Student: The target is a DUF924 domain-containing protein from a Deltaproteobacteria bacterium.

Target: MRPEDVLEFWFAGVDGDAPPPPHRMALWFGASPSLDAEVRERFGATWDDAVAGRLGAWAEAGPMGRLALILVLDQLSRNIHRGRAEAFAGDELARALAVAAIDAGQHRLVPPLYRLFFILPLEHHEDMASQARALALTEALAADAPEALKKDAQGWVQFAERHVALVRRFGRFHRNAVLGRGTPPRRRRTSRAAARPLAKAPPKSRSPADVRALHRLVSAGARPWPRPRRVLSRRRASPPRT

Starting binder: MDEPLTPEEKDYQFLMLLSILRDFGVELPEEEIEELERIINRPDFTKSSADELIFEVVEEYEEERRRE

Tutor: All structures and outcomes here are computed predictions, untested by experiment.

Student: Judge the binder variant I20Q, L28D, E52K, where only I20 touches the target, at F159 and R162. Does binding drop?

Tutor: Yes, predicted binding drops, and no reliable pose emerges. Polar glutamine may suit target F159 poorly, though any of the three mutations could be responsible.

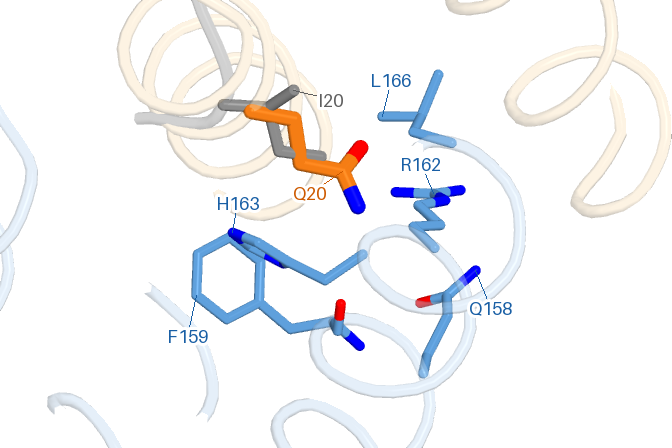
I20Q overlaid on the earlier pose near target F159 and R162, with the old side chain gray, the new orange and target residues blue. The close-ups each come from a single predicted structure, whose polar contacts are dashed; some don't hold up in repeat predictions, and the text doesn't count them.

Student: Binder R42 has no stable contact, Y61 grazes target H174, and E68 grazes target R181 and T183. Before I order R42S, Y61E and E68Y, do they hurt?

Tutor: Yes, predicted binding suffers badly, leaving the pose uncertain. Such faint contacts don't explain it.

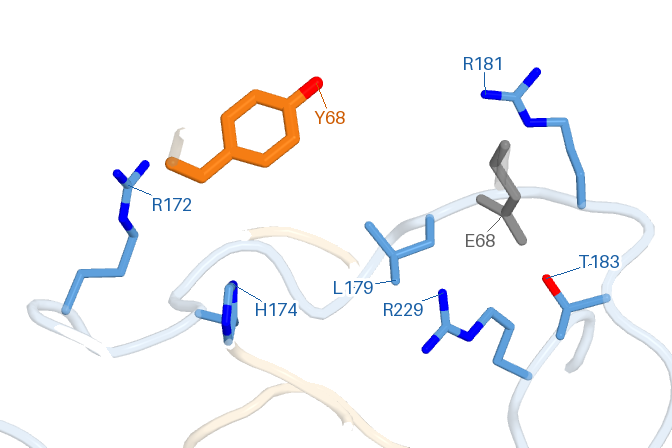
E68Y overlaid on the earlier pose, near target R181 and T183.

Student: Binder D23 pairs with target R78 and hydrogen-bonds to H124 and H163, while F24 rests on target L166 and F173. E35 brushes target T190, and N41 has no partner. Does D23L, F24V, E35W, N41W retain, exceed or fall short of the starting template's binding?

Tutor: It falls far short in the prediction, with no dependable pose. Leucine cannot make aspartate's polar bonds, a likely cost, and valine offers less packing surface.

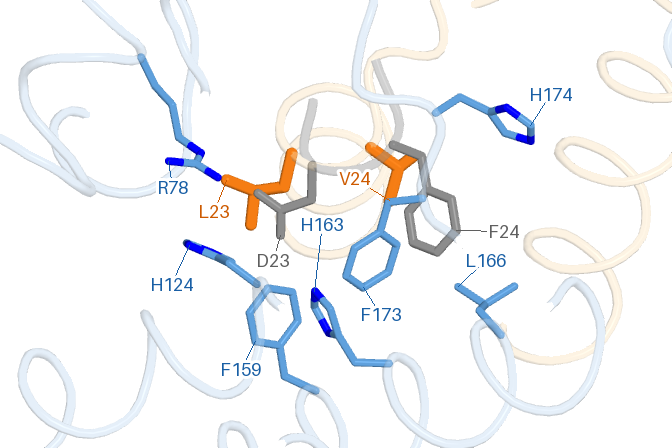
D23L and F24V overlaid on the earlier pose, near target R78, H124, H163 and F173.

Student: Would P7W, A50D, I54F and V57W be a gain or a loss? I54 leans on target R162, A50 skims it, and the others lack contacts.

Tutor: A large predicted loss, without a clear pose. Bulky rings may disturb how the binder's third helix sits.

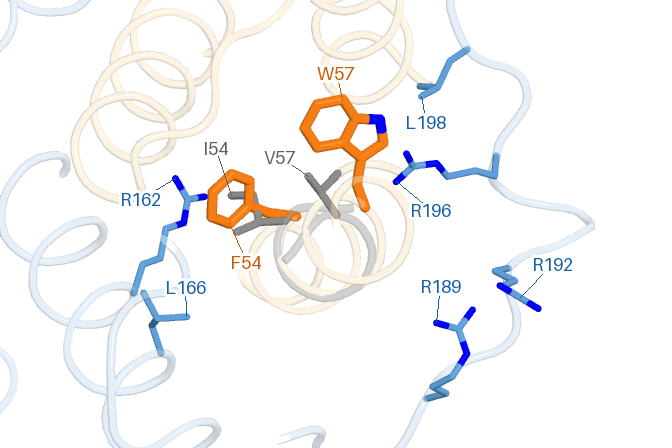
V57W and I54F, with target R162, L166 and R192.

Student: Tighter or looser after P7Q, M16W and S19W? M16 touches target F29 and F159, S19 touches F159, and P7 has no partner.

Tutor: Looser, as modelled, and the pose is unresolved. Two tryptophans may overcrowd those phenylalanines.

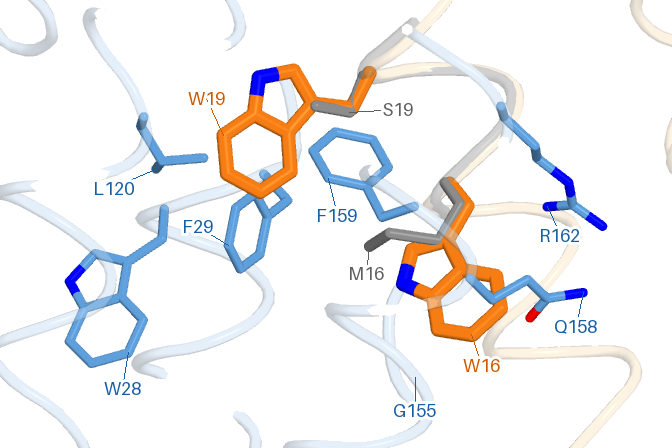
M16W and S19W overlaid on the earlier pose, near target F29 and F159.

Student: Judge L18Q, F24M and F55I: does binding drop? L18 lacks contacts, F24 meets target L166 and F173, and F55 meets target A165, L166 and R169.

Tutor: No, predicted binding climbs sharply, making this the template. In a shifted pose, M24 keeps both partners and adds a backbone hydrogen bond with target R175, while binder D23 settles against target H124. Q18 and I55 make only glancing contacts. Flexible methionine may let the backbone approach, but its effect isn't isolated.

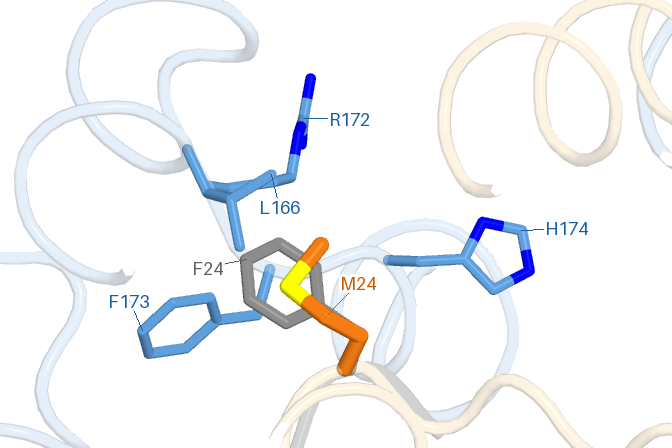
F24M near target L166 and F173, with the old binder overlaid on the new pose.

Student: Now M16 contacts target F159, S19 target F29 and F159, and K47 target Q158. Before I order M16L, S19G and K47V, do they hurt?

Tutor: No, they help predicted binding greatly, and all join the template. L16 nestles against target F29, G155 and F159, G19 hydrogen-bonds to F29 backbone to backbone, and V47 stays on Q158. The pose moves, and binder Y12 bonds to target D152's backbone instead of G155's. Glycine plausibly makes room for a closer fit.

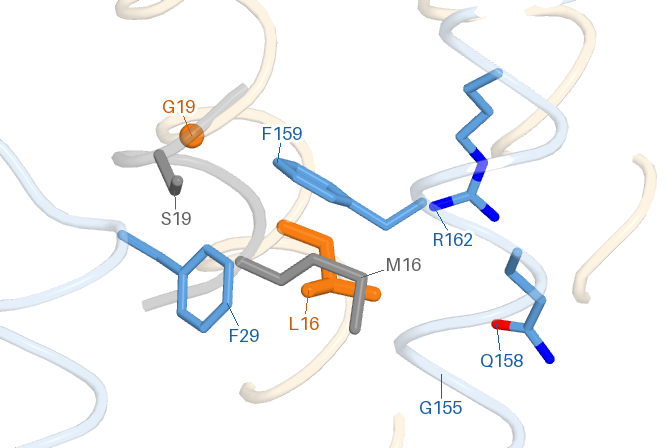
M16L and S19G, with target F29, G155 and F159.

Student: Does D51K, V57Y, E60S, E68L retain, exceed or fall short of the template's binding? D51 and E60 form salt bridges with target R162 and R192 respectively; the others lack partners.

Tutor: It is predicted to fall far short, with no trustworthy pose. Lysine at 51 probably repels the arginine that aspartate attracts.

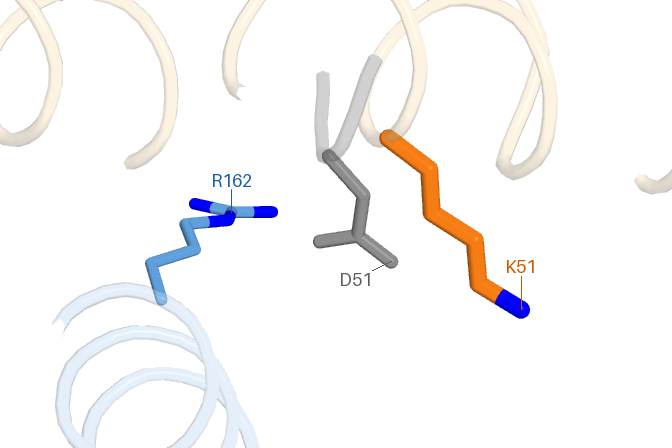
D51K overlaid on the earlier pose, beside target R162.

Student: Are R42E, E60D and E68Q a gain or a loss? Only E60 has a partner, target R192.

Tutor: Neither one, by prediction, so the template stays. The pose shifts and D60 merely brushes target R186 and R187, suggesting the salt bridge is dispensable.

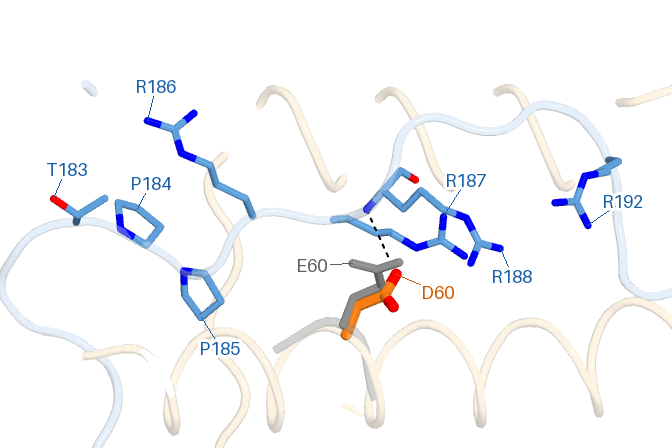
E60D, with target R186, R187 and R192.

Student: Tighter or looser after E30K, E60T and E68I? Again, only E60 makes contact, with target R192.

Tutor: Much looser in the prediction, with no settled pose. Given the previous round, losing that bridge hardly explains it. The charge reversal at 30 or a greasy residue at 68 might contribute.

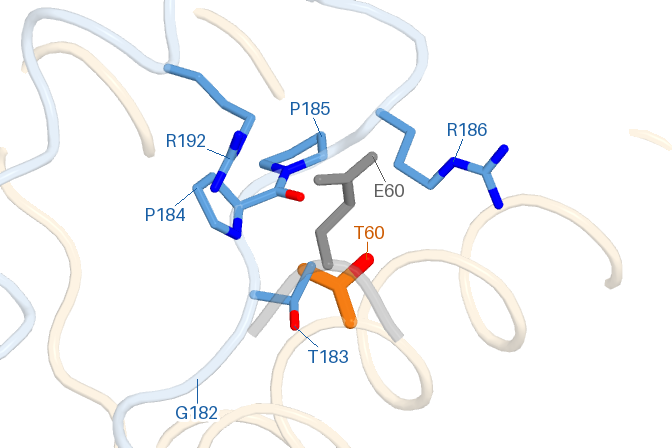
E60T overlaid on the earlier pose, near target R186 and R192.

Student: Judge I20V, E27W, R38K and E60R: does binding drop? I20 touches target F159, R162 and H163, E27 grazes target R82 and G83, E60 pairs with target R192, and R38 has no partner.

Tutor: No, predicted binding climbs, and this becomes the template. The pose adjusts, with W27 lying against target R82, G83 and F88, V20 keeping F159 and H163, and binder R65 reaching target H174. K38 and R60 make no lasting contact. Tryptophan's broad ring, suited to arginine and phenylalanine neighbours, is a plausible contributor.

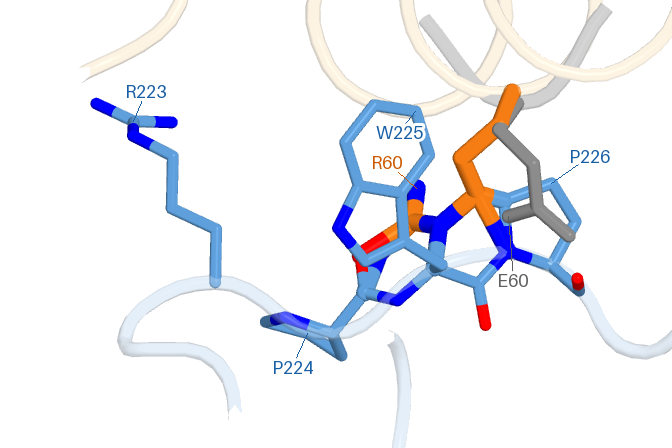
E60R with target R223, P224, W225 and P226, the old binder overlaid on the new pose.

Student: Before I order I39F, R60F and E62Q, do they hurt? I39 skims target L217, R60 has no partner, and E62 rests on target H174.

Tutor: Yes, predicted binding suffers. Neither phenylalanine finds a partner. Q62 gains a hydrogen bond to H174, but binder Y61 and R65 slip off that histidine, and Q18 off target G30. Those losses may outweigh the new bond.

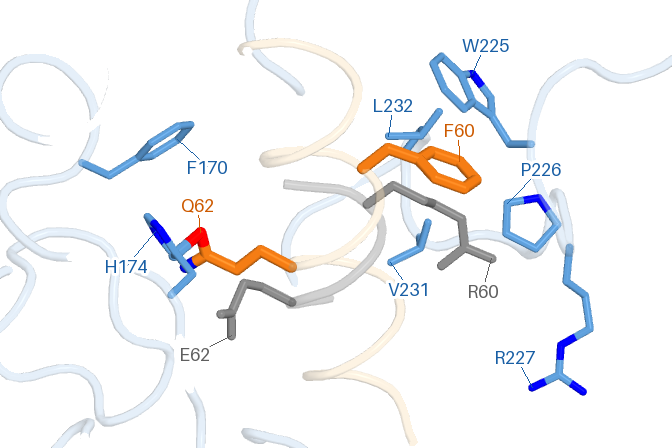
R60F and E62Q, with target F170, H174 and W225.

Student: L16 touches target F29, G155 and F159, E62 touches target H174, and R66 lies near the target's like-charged R187 and R188. Does L16M, E62L, R66A retain, exceed or fall short of the template's binding?

Tutor: It falls short, as modelled. L62 touches target F170 and H174, and A66 removes the like charge, but M16 loses G155, while binder Y12 and Q18 lose packing against target D152 and G30. The first helix may seat less well.

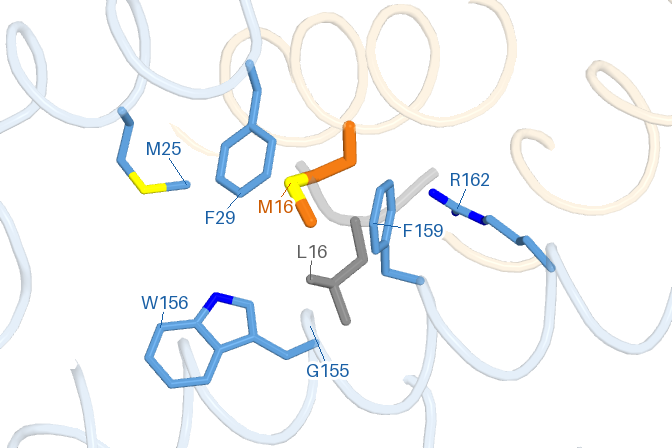
L16M, with target F29, G155 and F159.

Student: Would E32R, R42E and D44P be a gain or a loss? None of these positions steadily touches the target.

Tutor: Neither, by prediction, and the template stands. Binder R65 leaves target H174, but the new residues make no contacts either, which probably explains the tolerance.

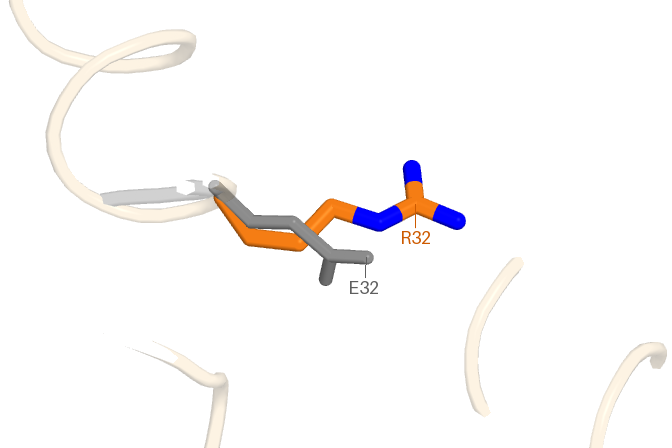
E32R, with the old binder overlaid on the new pose and no target residue close enough to draw.

Student: Tighter or looser after L16Q, L28A, E35W and E52S? Only L16 has steady partners, target F29, G155 and F159.

Tutor: Far looser, the prediction says, with no credible pose. A polar amide probably fits badly between the phenylalanines, though the other mutations may contribute.

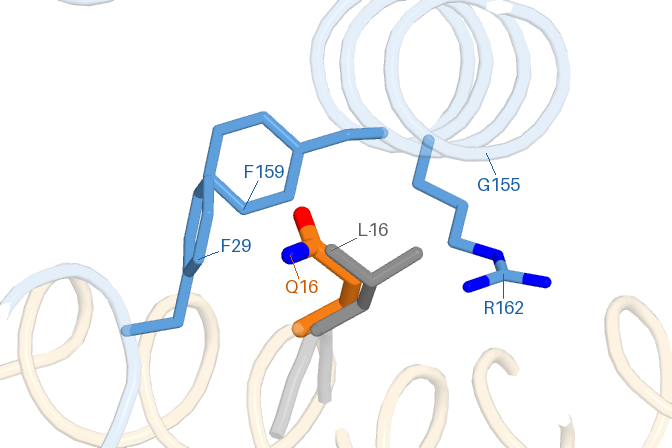
L16Q overlaid on the earlier pose, near target F29, G155 and F159.

Student: Which design comes out best?

Tutor: The template carrying M16L, L18Q, S19G, I20V, F24M, E27W, R38K, K47V, F55I and E60R. Its interface is confidently modelled, and its predicted binding far exceeds the starting binder's.

Final binder: MDEPLTPEEKDYQFLLLQGVLRDMGVWLPEEEIEELEKIINRPDFTVSSADELIIEVVERYEEERRRE

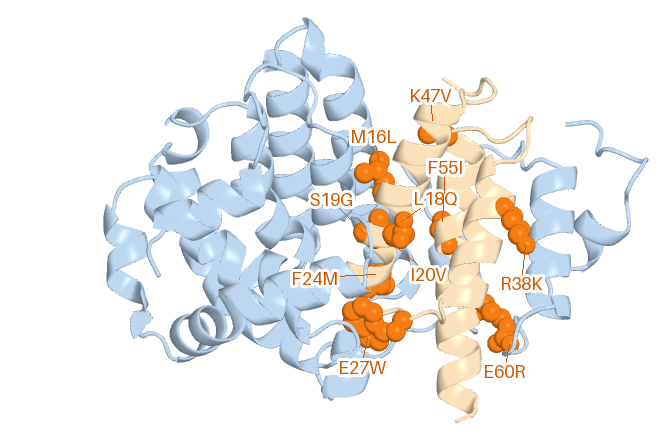
The final complex, with the target pale blue, the binder pale orange and side chains that differ from the start as orange spheres.

Student: What does this target want from a binder?

Tutor: Mutations come in groups, so individual preferences are inferences. The predictions favor a compact, nonpolar face on the first helix, with L16, G19 and V20 against the target's F29 and F159 patch. Nearby, they favor aspartate at 23 for target R78, H124 and H163, flexible methionine at 24 for target L166 and F173, and a broad aromatic at 27 for target R82 and F88. On the third helix, acidic D51 and E59 pair with target R162 and R169, while Y61, E62 and R65 gather around target H174.

The predictions argue against polar residues at 16 or 20, added bulk at 16, 19 or 54, losing the acid at 23, and positive charge at 51. Variants with aromatics at 57 or hydrophobic residues at 68 also fare badly, for reasons the contacts don't reveal.